Designing a minibinder against RecX

The target is the regulatory protein RecX from Halanaerobium, or possibly one domain of it. In bacteria, RecX regulates the recombination protein RecA.

Target sequence: MDQEELKKAKNKAFKLLSYRERTIQEMRDRLEKKDFSLEVIDKVIDYLLDKDLLNEKRFSELWIRSRINNHPRGRRLIYKELRNKGVKKQIINTALDEYLSREEEIKMAEYLSNKWLRRRKEEDRSSYKLKNYLSNKGFDYDIIFEVTDK

Starting binder, 92 residues: MTKKEKKEIRKELKKAFVKEGKKVNPDNDEEAINALADNPELQEILKKAGKSYKKISRRDLRIALHAVYEGNEDALKALIDNLIAMKEKEEQ

Backbone model:
């Protein structure tokens, strides 16, 4: 294996990590764009995982907390976003169970419901449309009904 | 912070990271991370930076130590710039 190529790939990976957390898929994609060989990329990914410099559960935690604090949405949409980032299903489910409480999800749905209502005239405030809006924001039925029927 | 203050903080952070990175086995970096997290010199540097300074995480410490071990000056510079809120544009 080319040790100079391996060193260059590690250098690129460290630079990418200095900006923010990355998923395995993003790191792989960025190193492929720099034309590093698949063998070298695999070695770098393994090294980063071994040193806890990549950690998809930690990435998922940060993603979930960012949604709770800044970009409210339901767990189904958060799941889809993390899947799109290449995070494995088991890791996402574990992270959602650990880092997104039912109370937090209800608060996000309440925030979005109140915001939706404030933007609309009374004649446009259909309960059906609000529930559909919250469904499109990724909330499950039990969360939607708790927020809209109470 | 002024440009002069940021430049001095950057220099001091680099020196602290290089100093601690040279002391450790890269295969057992938890001891080095703990030493940096509790390092009086690093804590003094962070005090000088005040509220302008991004809070340093254990992940940031781990990246810095491995960057020093690998001799990766570009990564160490990027990390330090991010910690003092001076960001290079992420390369595409």
């Amino acid at each position: 294996m080319d040790q100079e190529e391996l060193k260059k790939a590690k250098n690129k990976a460290f630079k990418l990590l200095s900006y923010r957390e990355r998923t395995i898929q993003e790191m792989r994609d960025r190193l492929e764009k720099k034309d590093f060989s698949l063998e070298v990329i695999d070695k770098v990914i393994d090294y980063l995982l071994d040193k806890d410099l990549l950690n998809e559960k930690r990435f998922s935690e940060l993603w979930i907390r960012s949604r709770i604090n800044n970009h409210p949405r339901g767990r189904r949409l958060i799941y889809k976003e993390l899947r799109n980032k290449g995070v494995k299903k088991q890791i996402i489910n574990t992270a959602l169970d650990e880092y997104l409480s039912r109370e937090e999800e209800i608060k996000m749905a309440e925030y979005l419901s109140n915001k939706w209502l404030r933007r609309r005239k009374e004649e446009d405030r259909s309960s059906y449309k609000l529930k559909n809006y919250l469904s499109n924001k990724g909330f499950d039925y039990d969360i939607i009904f708790e927020v809209t029927d109470k | 912070m002024t440009k002069k203050e940021k430049k001095e903080i950057r220099k001091e952070l680099k020196k602290a990271f290089v100093k601690e990175g040279k002391k450790v086995n890269p295969d057992n970096d938890e001891e080095a991370i703990n030493a940096l997290a509790d390092n009086p010199e690093l804590q003094e540097i962070l005090k000088k930076a005040g509220k302008s300074y991004k809070k340093i995480s254990r992940r940031d410490l781990r990246i810095a130590l491995h960057a020093v071990y690998e001799g990766n000056e570009d990564a160490l510079k990027a990390l330090i710039d991010n910690l003092i809120a001076m960001k290079e544009k992420e390369e595409q």

The site is mostly helical. On the target, Phe14, Leu17 and Leu53 form a hydrophobic patch, with Lys10, Asn11, Ser18, Glu21, Tyr47 and Lys51 offering polar contacts around it. The starting binder meets this surface mainly through helix 4, which carries Arg59, Arg62, Ile63, His66 and Glu70, while its C-terminal tail reaches the target's Arg22 and Arg30. All structures and outcomes here are computational predictions, untested by experiment.

1. Is the Ala78Glu variant a stronger or weaker binder than the starting design? Result: Neither, it is predicted to be about on par. In helix 5, Ala78 only grazes the target's Ser18, whereas the longer glutamate rests against the target's Tyr19 and hydrogen-bonds to it. Losses elsewhere may offset this, as binder Pro26 gives up its backbone hydrogen bond to target Lys51, and binder Glu90 its salt bridge to target Arg22. The starting design remains the current lead.

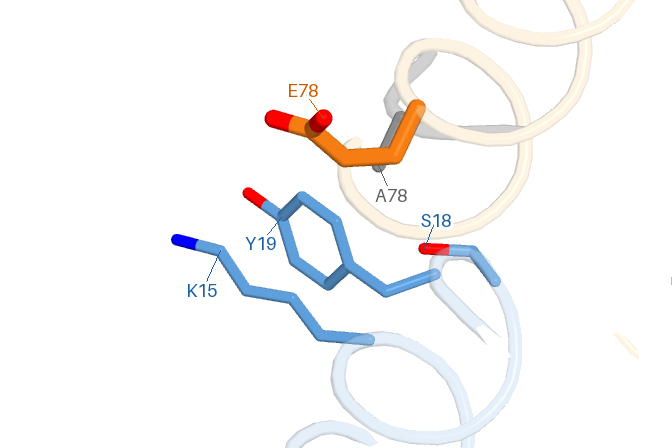
Ala78Glu, with the old side chain in gray, the new one in orange and the target's Lys15, Ser18 and Tyr19 in blue. Each close-up shows one of several predicted models, with close polar atoms joined by dashes; some don't hold up in repeat predictions, and the text doesn't count them.

2. How would you describe the impact of Asp29Leu/Glu91Asp on binding? Result: Negative, according to the prediction. Before the swaps, Asp29 in helix 2 has no lasting target contact, and the backbone of Glu91 in the tail hydrogen-bonds to the target's Arg30. The variant cannot be placed reliably on the target, so its contacts offer no explanation. Both swaps are dropped.

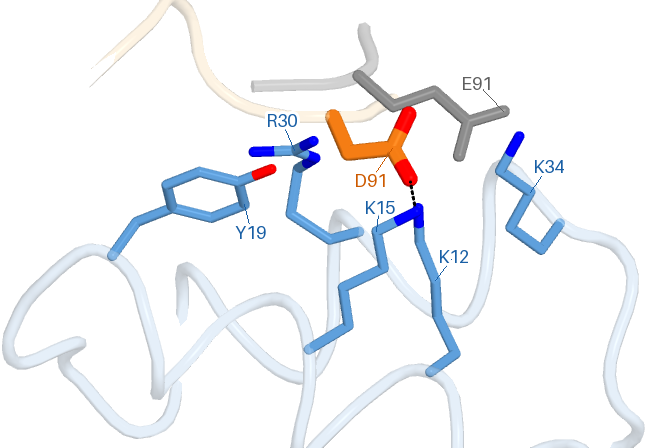
Glu91Asp, shown with target residues including Tyr19, Arg30 and Lys34.

3. Would you expect Ile63Leu to destabilise the complex? Result: No, the complex is predicted to be stabilised. Ile63 in helix 4 lies against the target's Leu17 and Leu53, and leucine keeps both while adding Phe14 and Ser18. Branching farther from the backbone probably lets it fit the hydrophobic patch better. The binder's Arg59, Ala67 and Ala78 also settle against the target's Leu17, Phe14 and Lys15, respectively. This variant becomes the current lead.

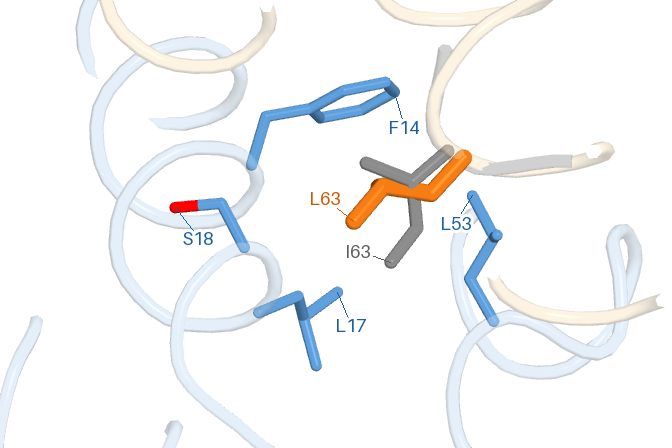
Ile63Leu with the target's Phe14, Leu17, Ser18 and Leu53.

4. What is Arg58Ala/His66Gln likely to do to binding? Result: It is predicted to diminish it greatly. Both positions are in the binder's helix 4, where Arg58 has no regular target partner and His66 leans on the target's Phe14 and Lys51. No dependable binding arrangement emerges, and this variant alone cannot apportion the blame. Neither swap is kept.

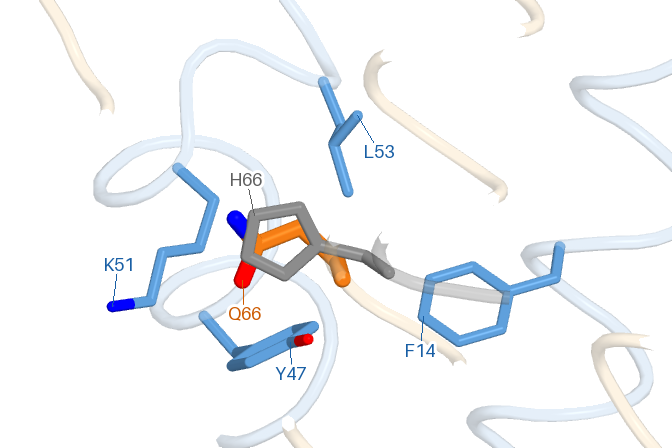
His66Gln with the target's Phe14, Tyr47, Lys51 and Leu53.

5. Is the Glu70Asp/Glu91Lys variant a stronger or weaker binder than the current lead? Result: Weaker, as modelled. Glu70 in helix 4 forms a salt bridge with the target's Lys10, touches its Phe14 and hydrogen-bonds to its Tyr47. Aspartate, one carbon shorter, keeps only the salt bridge. In the tail, Lys91 makes a backbone hydrogen bond to target Arg30, which Glu91 only brushes. Lost reach at position 70 is a plausible cause, though the swaps are not separated. Both are discarded.

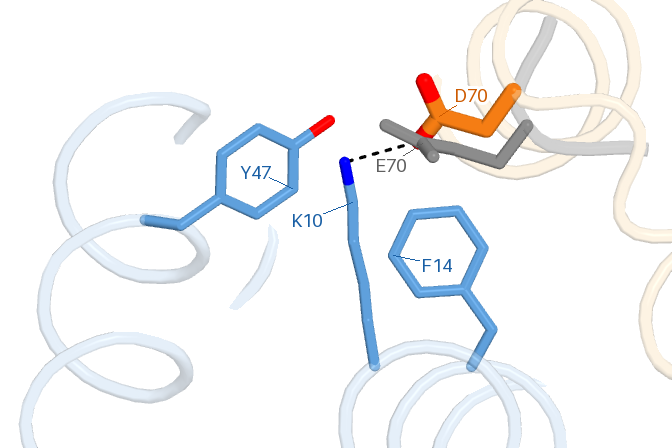
Glu70Asp with the target's Lys10, Phe14 and Tyr47.

6. How would you describe the impact of Lys55Asp/Asp60Trp on binding? Result: The predicted impact is negative. Neither loop position 55 nor position 60 in helix 4 holds a target contact before or after. Elsewhere, binder Pro26 loses its hydrogen bond to target Lys51, and binder Arg59 shifts its packing from target Leu17 to Arg20. The effect may therefore be indirect, and the current lead stands.

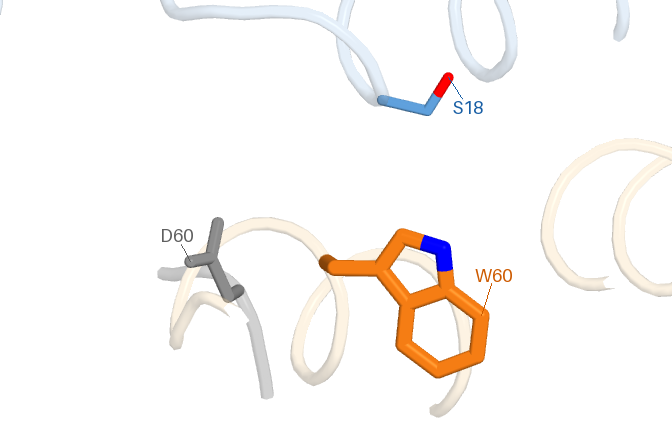
Asp60Trp with the target's Ser18.

7. Would you expect Lys55Asp alone to destabilise the complex? Result: No, the modelled complex is stabilised. Neither residue engages the target from this loop, so contacts do not explain the gain. Trading a positive charge for a negative one may suit a site rich in lysine and arginine, or may steady the binder itself. The swap joins the current lead, and the comparison points to Asp60Trp as the harmful part of variant 6.

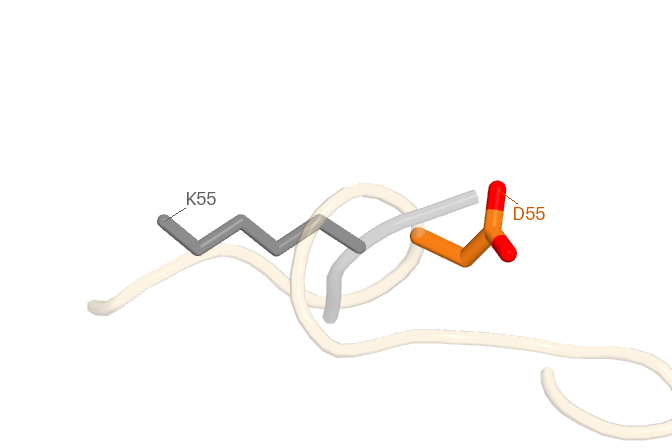
Lys55Asp, with the old binder laid onto the new pose and no target residue near enough to draw.

8. What is Asn72Ile/Gln92Tyr likely to do to binding? Result: It is expected to enhance it. In the loop after helix 4, Asn72 hydrogen-bonds to the target's Asn11. Isoleucine gives up those bonds and lays its nonpolar surface against the target's Lys10, Asn11 and Phe14. At the tip of the tail, Gln92 only skims target Arg30 and Lys33. Tyrosine instead nestles among the target's Arg20, Glu21, Phe59, Leu62 and Trp63, hydrogen-bonding to the Glu21 backbone and, through its own backbone, to target Arg67. Either swap could account for the gain, and both enter the current lead.

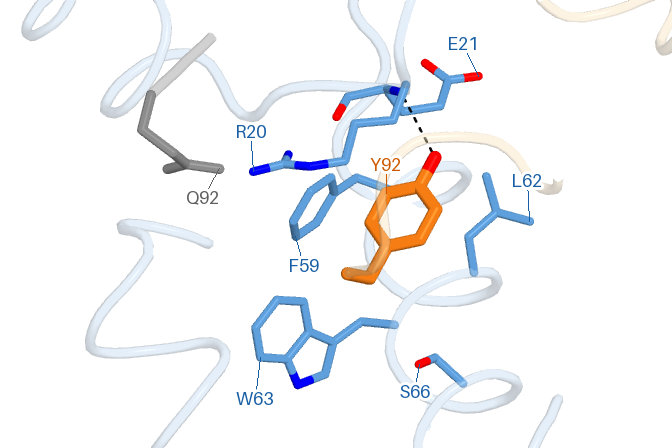
Gln92Tyr with the target's Arg20, Glu21, Phe59, Leu62, Trp63 and Ser66, the old binder laid onto the new pose.

9. Is the Tyr92Gln variant a stronger or weaker binder than the current lead? Result: Neither, the two are predicted to be about level. Restoring glutamine removes all of tyrosine's contacts and leaves a faint touch on target Arg30. Those contacts therefore seem to add little, and Asn72Ile is the likely source of the gain in variant 8. The current lead keeps Tyr92.

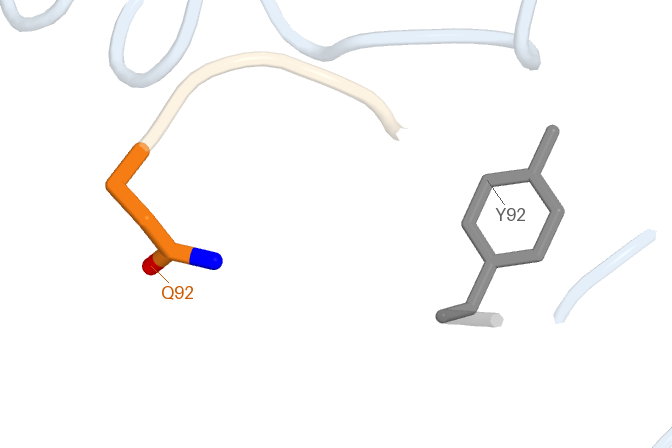
Tyr92Gln, with the old binder laid onto the new pose and no target residue within drawing range.

10. How would you describe the impact of His66Gln alone on binding? Result: Negative, as computed. Glutamine preserves histidine's contacts with the target's Phe14 and Lys51, and even adds its Leu53 and a hydrogen bond to its Tyr47. However, packing is lost between binder Arg62 and target Asp52, and between binder Ala78 and target Lys15. The flat histidine ring may fit beside Phe14 better than a flexible amide does. His66 stays.

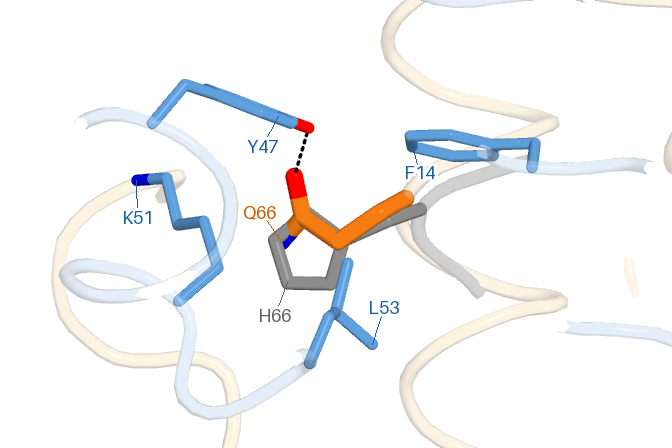
His66Gln beside the target's Phe14, Tyr47, Lys51 and Leu53.

11. Would you expect Glu91Gln to destabilise the complex? Result: No, predicted stability stays about the same. In the current lead, Glu91 hydrogen-bonds to target His71, while glutamine bonds through its backbone to target Arg20. The tail appears able to exchange one polar contact for another at little cost. The swap is not adopted.

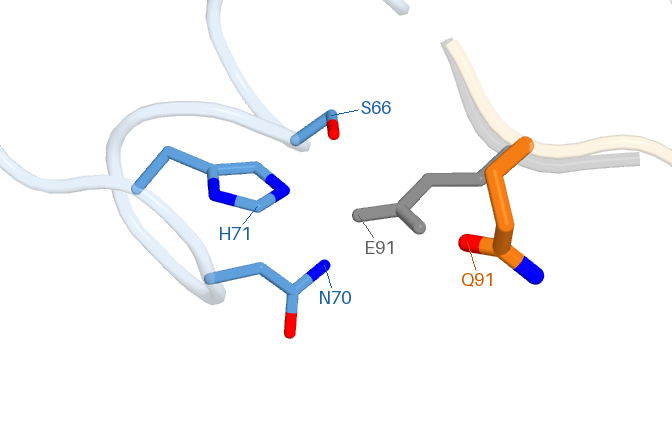
Glu91Gln with the target's Ser66, Asn70 and His71.

12. What is Lys51Glu/Asp60Trp likely to do to binding? Result: It is predicted to diminish it sharply. This Lys51 is in a binder loop, and neither swapped position has a persistent target contact in either form. Binder Pro26 again loses its bond to the target's own Lys51, and binder Arg59 moves from target Arg58 toward Arg20. The resemblance to variant 6 suggests that tryptophan disturbs how helix 4 sits, although Lys51Glu may contribute. Both are dropped.

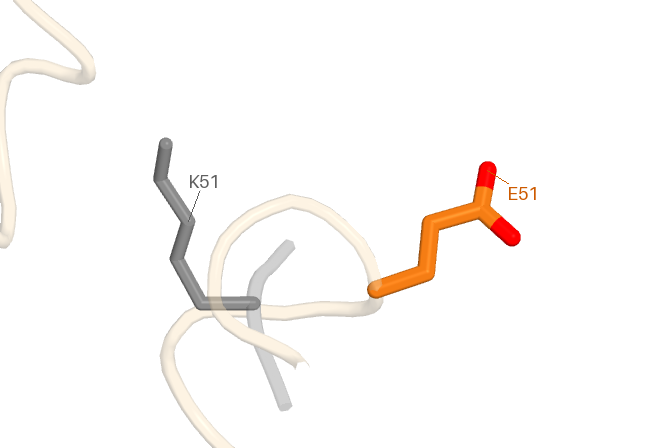
Lys51Glu, with the old binder laid onto the new pose and no target residue close enough to show.

13. Is the Glu90Phe variant a stronger or weaker binder than the current lead? Result: Neither, its modelled binding is about equal. Glu90 in the tail forms salt bridges with the target's Arg20 and Arg22, while phenylalanine finds no lasting partner. These bridges may be worth little, as is common for charge pairs exposed to water. The current lead is unchanged.

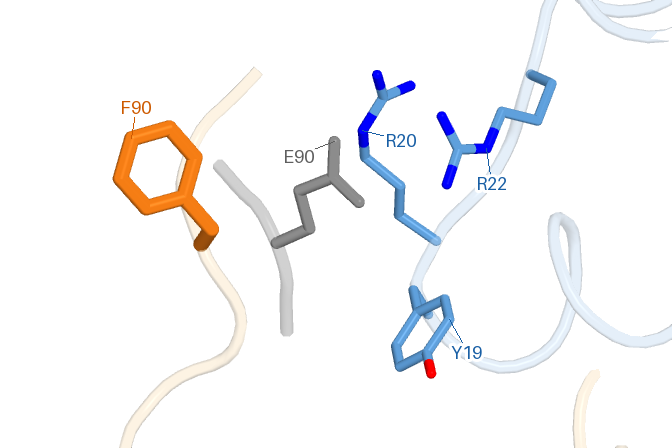
Glu90Phe with the target's Tyr19, Arg20 and Arg22.

14. How would you describe the impact of Lys89Arg on binding? Result: Negligible, by prediction. Lys89 in the tail hardly reaches target Tyr19, and arginine makes only glancing contact with target Ser18 and Tyr19. Keeping the same charge at the fringe of the interface probably changes little. Lys89 is retained.

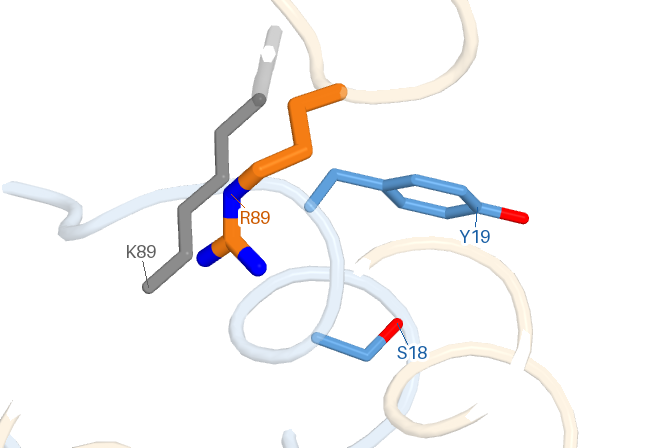
Lys89Arg with the target's Ser18 and Tyr19.

15. Would you expect Ser52Glu/His66Gln to destabilise the complex? Result: Yes, the complex is predicted to be destabilised. Binder loop position 52 has no settled target contact with either side chain. Gln66 again adds target Leu53 and Tyr47 to histidine's partners, and binder Arg62 again stops packing against target Asp52. Given variant 10, His66Gln could explain the decline by itself. Neither swap is carried forward.

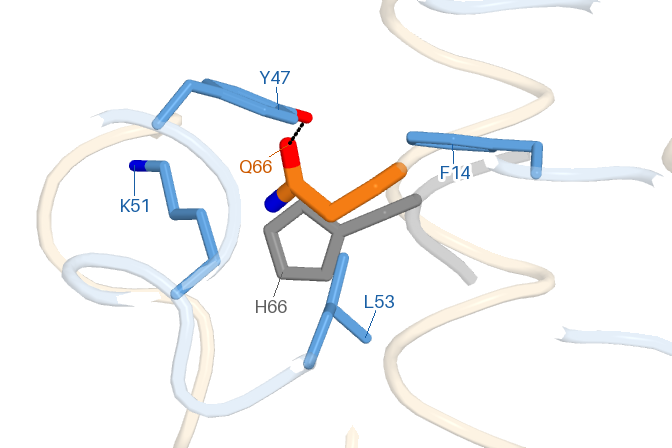
His66Gln, drawn with the target's Phe14, Tyr47, Lys51 and Leu53.

16. What is Asp60Trp/Glu70Asp likely to do to binding? Result: It is expected to diminish it severely. Asp70 keeps glutamate's hydrogen bond to target Tyr47 but loses the salt bridge to target Lys10, the reverse of variant 5, suggesting that it is too short to hold both. Position 60 still does not engage the target, and the bond from binder Pro26 to target Lys51 disappears once more. The two helix 4 swaps may compound each other, and both are discarded.

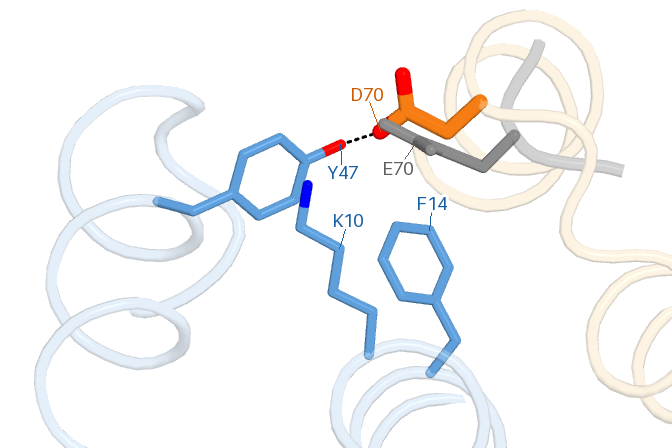
Glu70Asp beside the target's Lys10, Phe14 and Tyr47.

17. Is the Glu90Asp variant a stronger or weaker binder than the current lead? Result: Neither, it is computed to be about on par. The shorter acid loses the salt bridges to target Arg20 and Arg22 and merely brushes target Tyr19. As in variant 13, the bridges appear dispensable. The current lead keeps Glu90.

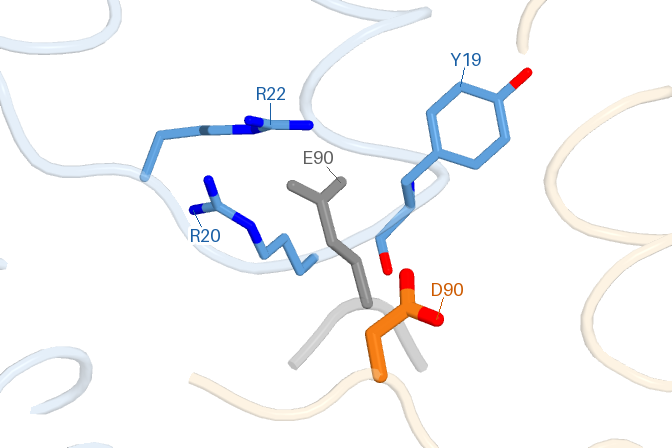
Glu90Asp with the target's Tyr19, Arg20 and Arg22.

The best design overall is variant 8, which carries Lys55Asp/Ile63Leu/Asn72Ile/Gln92Tyr. It is predicted to bind far better than the starting design, and its interface is modelled with confidence.

Final sequence: MTKKEKKEIRKELKKAFVKEGKKVNPDNDEEAINALADNPELQEILKKAGKSYKDISRRDLRLALHAVYEGIEDALKALIDNLIAMKEKEEY

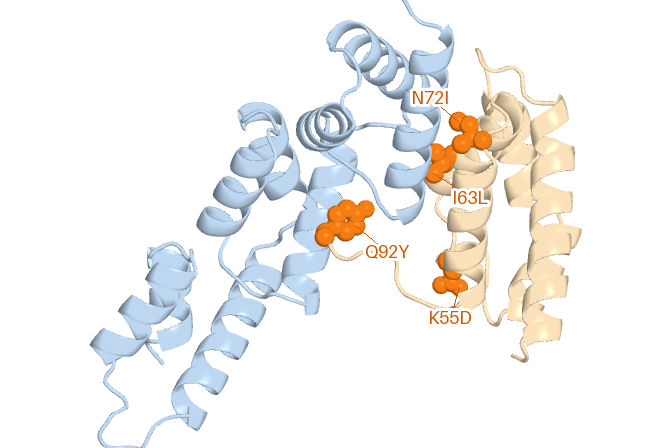
The whole final complex, with the target in pale blue, the binder in pale orange and the side chains that differ from the start as orange spheres.

What does this target want from a binder? The predictions favor close nonpolar packing on the target's Phe14, Leu17 and Leu53, supplied by leucine at binder position 63 and, by inference, isoleucine at 72. Beside these, they favor histidine at 66 and a glutamate at 70 long enough to reach both target Lys10 and Tyr47. Aspartate is preferred to lysine at 55, despite making no direct contact. Binder Asp27, Arg59 and Arg62 form modelled salt bridges with target Lys51, Glu21 and Asp52, respectively, but no variant tests their worth.

The predictions argue against glutamine at binder position 66 and, from paired swaps only, against tryptophan at 60 and aspartate at 70. Single swaps at tail positions 89 to 92 make little difference, even when they remove convincing contacts. The fit of helix 4 and the choice of residues in its flanking loops appear to matter more than extra contacts from the tail.